# A minibinder for a bacterial iron-only hydrogenase system regulator

A methionine stands at the centre of this binding site, on an exposed strand of a bacterial iron-only hydrogenase system regulator. Nonpolar side chains surround it on the sheet, and a helix rich in polar residues lies nearby. Every structure and binding outcome here is computed, and none is measured.

Target sequence: MRRIAVIGAILEKPGVSQKAFNDTISSFKGIVKGRMGIPVAEEDLAVISITLQGDLDEINALTGKLGNLPGVTVRTAVSSDLKAGGA

Starting binder, 87 residues: SMDLWKFWDEYMSQGAKVLVLYDSKTDRFYMLYEDKNGNFYFIEGKYGEDGKTIKIESKEKLDLSKEVKEAIEEFFEKAKNNVLNFV

Backbone model:
Amino acid sequence: MRRIAVIGAILEKPGVSQKAFNDTISSFKGIVKGRMGIPVAEEDLAVISITLQGDLDEINALTGKLGNLPGVTVRTAVSSDLKAGGA
Amino acid sequence: SMDLWKFWDEYMSQGAKVLVLYDSKTDRFYMLYEDKNGNFYFIEGKYGEDGKTIKIESKEKLDLSKEVKEAIEEFFEKAKNNVLNFV
């Protein structure tokens, strides 16, 4: 478990999009460290951030799956290797 | 009897701002939420033995000072704006 990452996500029409979003994240339960969500009801949006720690391949897979969901826009920042942080 | 993120979604869909920390080593979660009326709650729980559904261990309404409530609301607002600028 080598990397820390943060996914920023914007969900359009979260009453429709949130189920698939959550189902996808449930498949990656082992790498999720935390999650924040803020509704923007006047725009029919939800603003979400997710903190991850895990293998780069899983982080990339989650990012890709979320980005393919209708009404979901994501961007992910990934740290360097945690053990190699001082090299 | 539901997954953590479906549980989380019930609060988001009602207009709550939600922060969840999840420890995958112990399957425990800690949830802070502010409902749309400005009341703050803290929930602790864990996944049950099936690893798929959660058990709620406690739910407390937080008796916070006005100053602390305003600080947390400012945090949520800044965090929202940070995600919007990042994505």

The binder's first strand pairs with the target's backbone at Lys33, Arg35 and Gly37. Its first helix meets the target's helix, while its second covers target Met36 and the adjoining sheet. Each candidate is made from the running best and compared with it.

## 1. F75A

Phe75, in the binder's second helix, rests against target Met36. In the predictions, the F75A change seems to help.

Ala75 keeps no consistent contact with the target. Binder Leu19, Phe76 and Ala79 also surround Met36, so the ring may have crowded them, though the contacts alone do not explain the gain. F75A is carried forward.

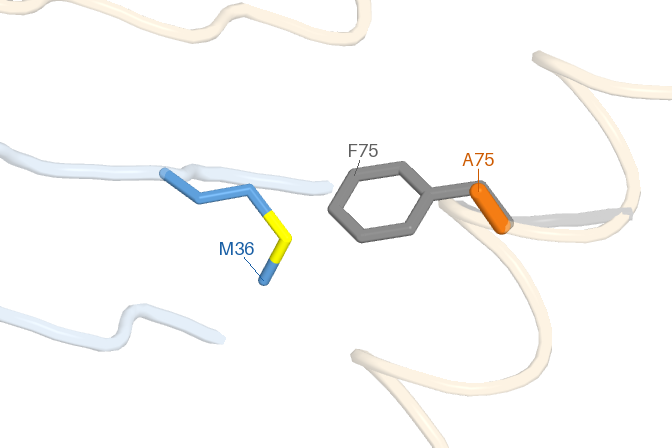
F75A beside target Met36, with the old side chain in gray, the new one in orange and target residues in blue. Only one of the repeated predictions is pictured each time, with dashes for its possible hydrogen bonds; the text goes by what most predictions agree on, which may be fewer bonds.

## 2. L21E

Leu21, on the binder's first strand, only grazes target Lys33 and Gly34. L21E is predicted to render the binder far less potent at binding the target.

No reliable bound arrangement emerges. Leucine may support the binder's own fold, or a charge may be costly to bury beside the paired strands. Leu21 stays.

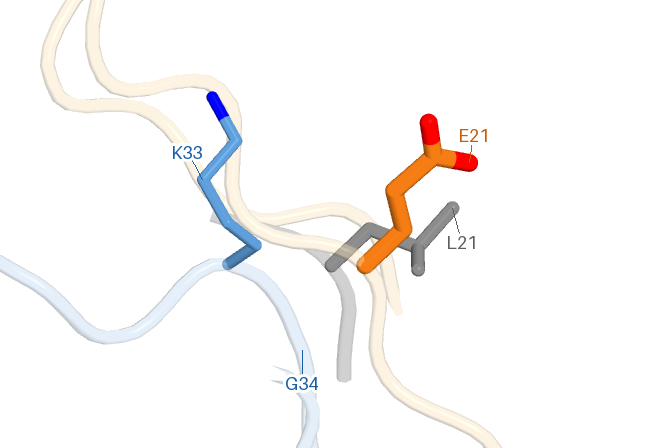
L21E overlaid on the earlier pose, with target Lys33 and Gly34.

## 3. M12K

Let's talk about M12K, in the binder's first helix, where methionine lies against target Gly37, Ile38 and Pro39. It badly hurts predicted binding.

The candidate cannot be placed on the target with confidence. Lysine has a similar reach, but its charged tip probably suits this nonpolar patch poorly. Met12 is kept.

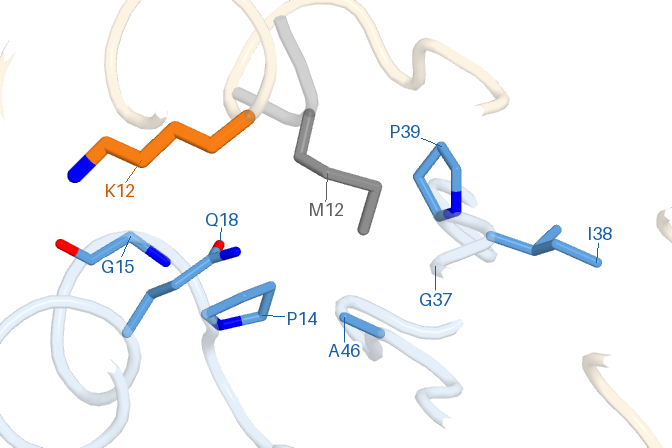
M12K overlaid on the earlier pose, near target Gln18, Gly37, Ile38 and Pro39.

## 4. V20D

Val20, on the binder's first strand, hydrogen-bonds to target Arg35, backbone to backbone. When V20D is introduced into the running best, modelled binding holds about steady.

Asp20 preserves the pairing and lies against Arg35, adding a salt bridge and a hydrogen bond to its backbone. Binder Trp5, however, loses its backbone hydrogen bond to target Asn22. That loss and the cost of stripping water from aspartate may cancel the gains. Val20 remains.

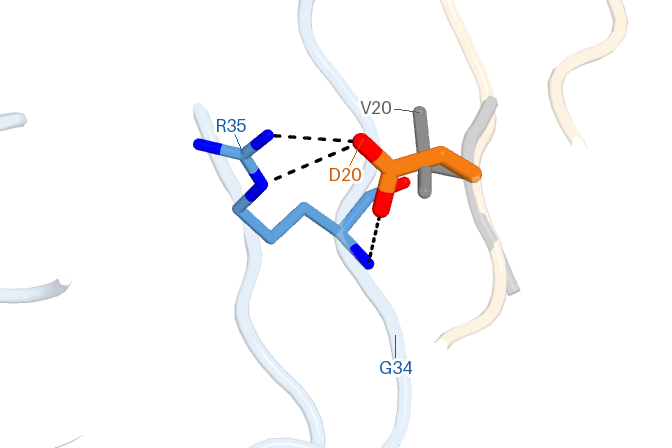
V20D with target Gly34 and Arg35.

## 5. M12G

M12G removes the first-helix side chain with which the binder covers target Gly37, Ile38 and Pro39. Modelling suggests that, upon this change, the binder loses much of its affinity.

There is no trustworthy complex to inspect. Glycine may loosen the helix, but the explanation it shares with lysine is the likely need for nonpolar bulk here. The change is dropped.

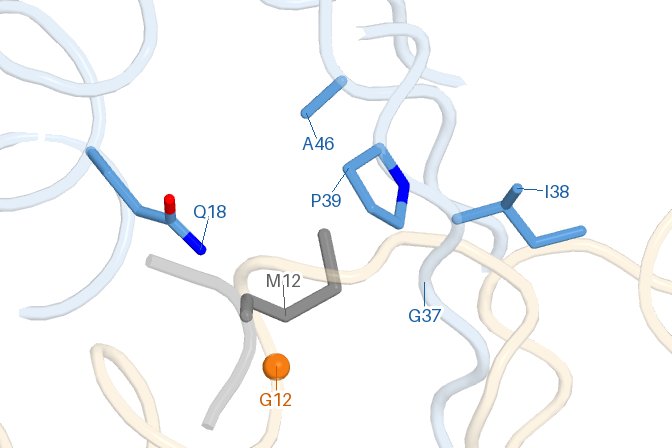
M12G overlaid on the earlier pose, near target Gly37, Ile38, Pro39 and Ala46.

## 6. A79G

Ala79, in the binder's second helix, sets its methyl group against target Met36. The A79G change seems to hurt predicted binding severely.

The binder's placement becomes uncertain. Glycine both removes the methyl and favors a helix less than alanine does, and either effect could be responsible. Ala79 stays.

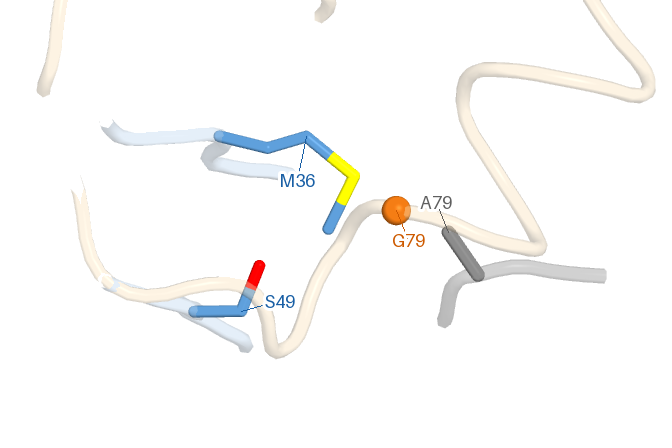
A79G overlaid on the earlier pose, with target Met36 and Ser49.

## 7. V83N

A turn farther along the binder's helix, Val83 touches target Gly8 and Val47. V83N renders the binder less potent at binding the target, as modelled.

Asn83 retains those contacts and hydrogen-bonds to target Ser49 and the backbone of Ile48. These bonds apparently do not repay the cost of burying a polar amide in mostly nonpolar surroundings. Val83 is kept.

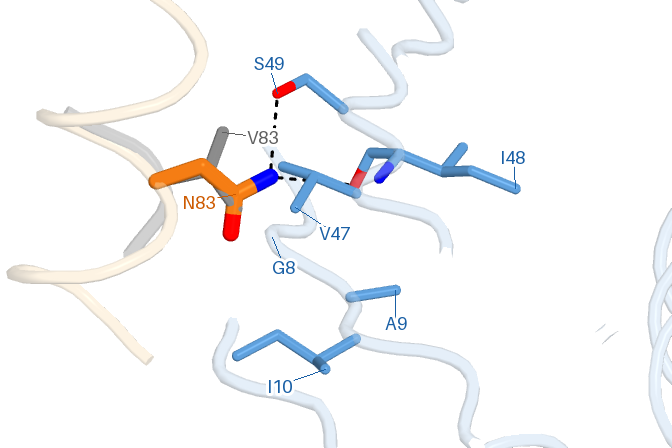
V83N among target Gly8, Val47, Ile48 and Ser49.

## 8. D9H

Consider D9H, in the binder's first helix, where aspartate touches and hydrogen-bonds to target Gln18. It greatly hurts computed binding.

The prediction gives no dependable pose. Histidine's ring may fit poorly beside target Gln18 and Asn22, although this candidate cannot separate altered shape from lost charge. Asp9 remains.

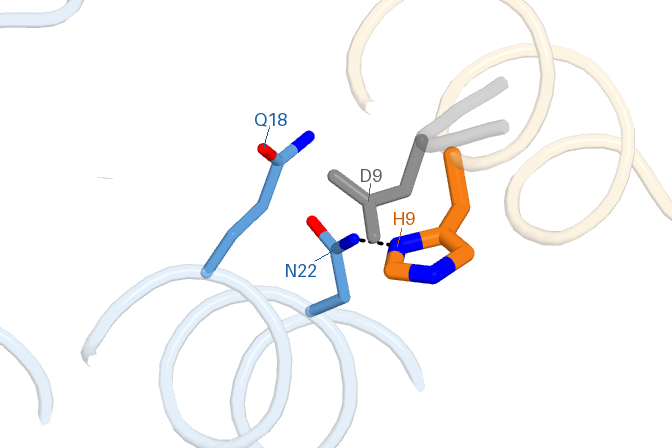
D9H with target Gln18 and Asn22.

## 9. L84D

Leu84, late in the binder's second helix, nestles against target Ile10 and Val47. When L84D is introduced into the running best, predicted binding declines sharply.

Asp84 only brushes Ile10 and no longer reaches Val47. A short, charged side chain presumably cannot cover this hydrophobic surface. The change is set aside.

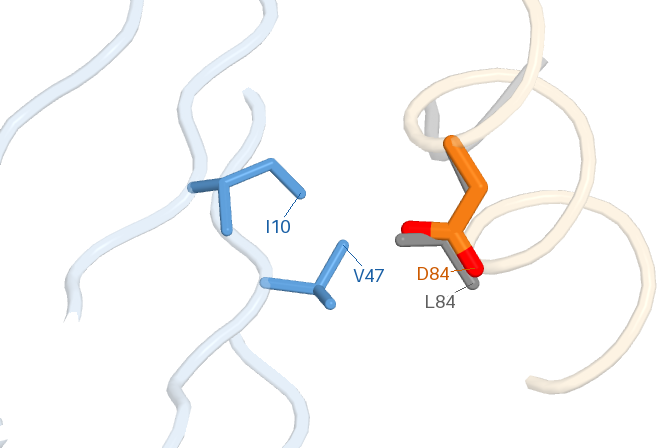
L84D with target Ile10 and Val47.

## 10. F76L

Phe76, also in the binder's second helix, spans target Met36 and Ile38. Modelling suggests that, upon F76L, the binder loses affinity for the target.

Leu76 holds on to Ile38 but gives up Met36. As both side chains are nonpolar, the ring's breadth is the likely difference. Phe76 stays.

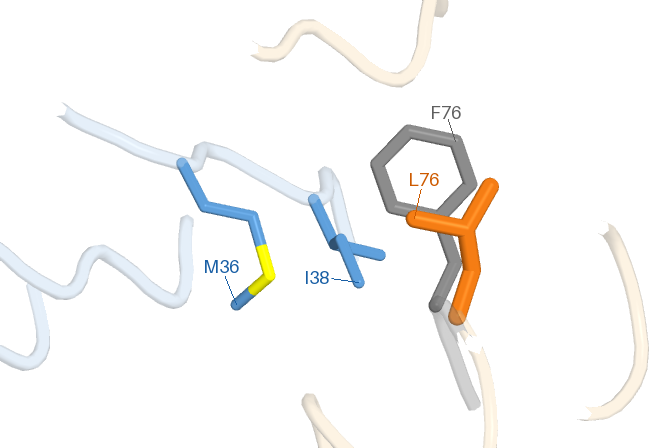
F76L with target Met36 and Ile38.

## 11. V87M

The binder's C-terminal Val87 sits against target Gly8, Ile10 and Thr73. The V87M change seems to do next to nothing for predicted binding.

Met87 keeps these neighbors and extends to target Ala9, Val74 and Arg75. Ordering a flexible side chain at the chain's end may cost as much as the added contact returns. Val87 is retained.

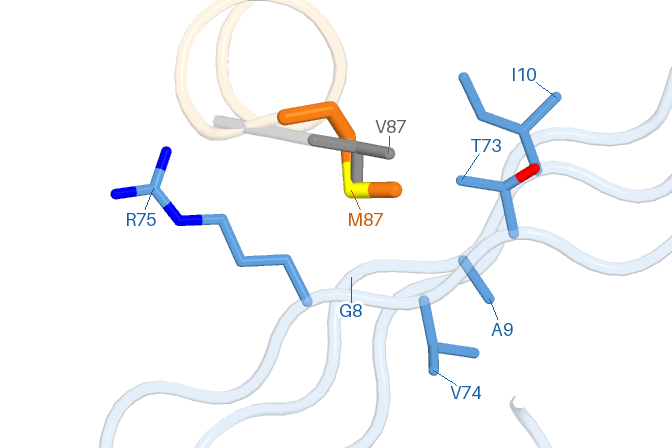
V87M among target Gly8, Ala9, Ile10, Thr73, Val74 and Arg75.

## 12. K6D

Lys6, in the binder's first helix, forms a salt bridge with target Asp23 in the running best; in the starting design it lies near the like charge of target Lys19. K6D is predicted to render the binder more potent at binding the target.

Asp6 makes a salt bridge with Lys19, while sitting close to the negative Asp23. Elsewhere, binder Ser24 comes against target Gly30. Either charge thus faces both attraction and repulsion, and Lys19 may simply be the better-placed partner. K6D joins F75A in the running best.

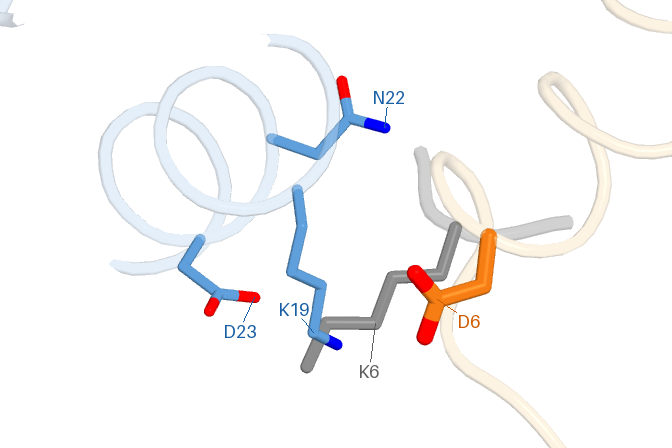
K6D with target Lys19, Asn22 and Asp23.

## 13. W8Q

Let's turn to W8Q, in the binder's first helix, where tryptophan lies across target Arg35, Met36 and Gly37. It helps modelled binding.

Gln8 rests on Arg35 and hydrogen-bonds to its side chain and backbone. Binder Asp9 gains a salt bridge to the same arginine, and binder Asp6 a hydrogen bond to target Asn22. In the second helix, Ala79 regains its intermittent contact with target Met36, while Phe86 leaves target Gly8. The smaller, polar side chain probably lets a network of bonds form around Arg35. W8Q is carried forward.

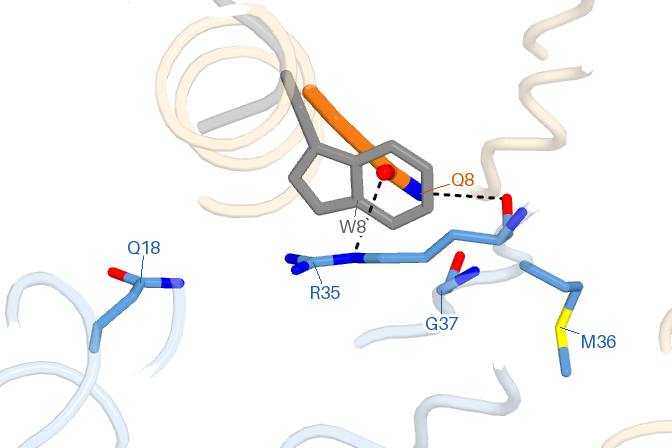
W8Q with target Gln18, Arg35, Met36 and Gly37.

## 14. L84F

Binder Leu84 still covers target Ile10 and Val47 from the second helix. When L84F is introduced into the running best, computed binding stays roughly level.

Phe84 maintains that cover and reaches target Leu45, though binder Ala79 slips off target Met36. Set beside the aspartate result, this suggests that nonpolar character matters here and extra size adds little. Leu84 stays.

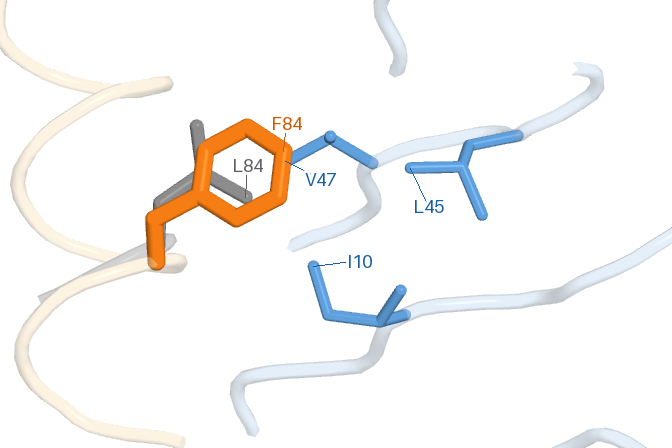
L84F with target Ile10, Leu45 and Val47.

## 15. D9Q

In the binder's first helix, Asp9 now touches target Gln18, hydrogen-bonds to Asn22 and forms a salt bridge with Arg35. Modelling suggests that, upon D9Q, the binder retains about the same affinity.

Gln9 stays against Gln18 and hydrogen-bonds to it, giving up the other links. Negative charge appears dispensable in this background. Histidine's trouble may therefore be its rigid ring, though it was tried before K6D and W8Q. Asp9 is kept.

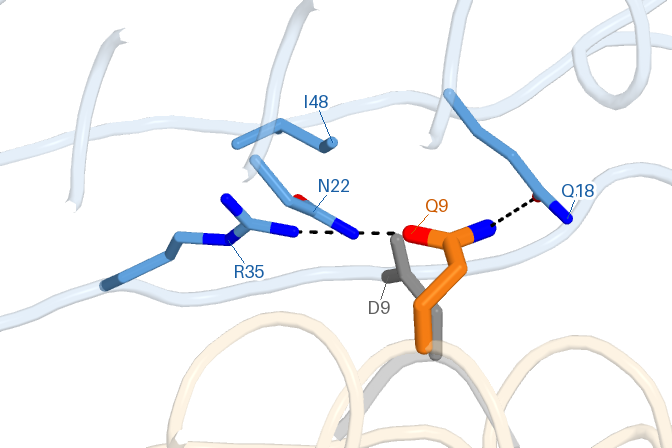
D9Q with target Gln18, Asn22, Arg35 and Ile48.

## 16. D3N

Asp3, in the binder's N-terminal loop, hydrogen-bonds to target Ser26. D3N is expected to render the binder neither more nor less potent at binding the target.

Asn3 leans on Ser26 and hydrogen-bonds to target Asp23. Target Lys19 gains a backbone hydrogen bond with binder Ser1 and closer packing with binder Asp6, while binder Ala79 loses touch with target Met36. These shifts plausibly balance out. Asp3 remains.

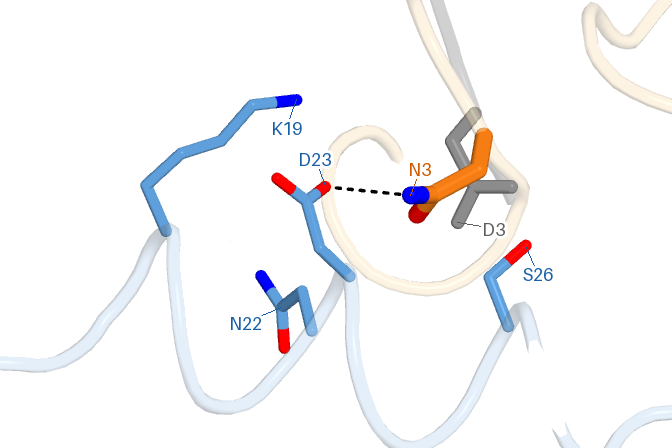
D3N with target Lys19, Asn22, Asp23 and Ser26.

## The best design

The overall best carries F75A, K6D and W8Q. It is predicted to bind far better than the start, and its interface is modelled with confidence.

Final sequence: SMDLWDFQDEYMSQGAKVLVLYDSKTDRFYMLYEDKNGNFYFIEGKYGEDGKTIKIESKEKLDLSKEVKEAIEEAFEKAKNNVLNFV

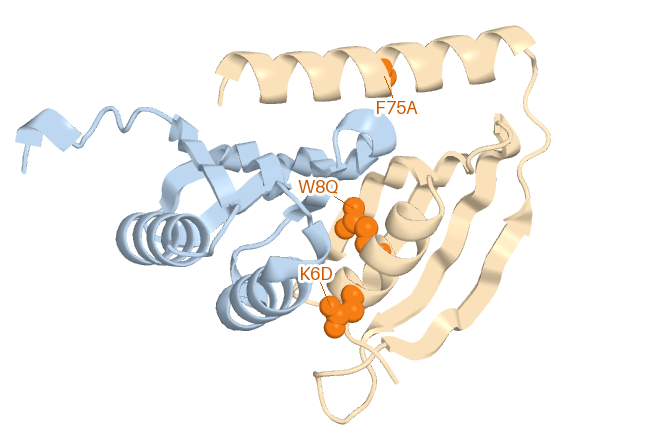
The whole final complex, with the target in pale blue, the binder in pale orange and the side chains that differ from the start as orange spheres.

## What this target wants

The predictions favor a binder that pairs with the target's exposed strand through the backbones of Val18, Val20 and Tyr22, then covers the sheet with nonpolar side chains. That means a broad ring at binder position 76 over target Met36 and Ile38, alanine at 79, valine at 83, and leucine or phenylalanine at 84 over target Ile10 and Val47. At binder position 75, alanine is preferred to phenylalanine.

In the binder's first helix, the favored design keeps Trp5 against the target's helix and nonpolar Met12 against target Gly37 to Pro39. Between them, polar side chains do well: aspartate at 6 for target Lys19, glutamine at 8 for target Arg35, and aspartate or glutamine at 9 for target Gln18.

The predictions argue against lysine at binder position 12, acidic residues at 21 or 84, glycine at 12 or 79, histidine at 9, leucine at 76 and asparagine at 83. Added contacts alone, as at 20, 84 and 87, bring no clear gain in predicted affinity.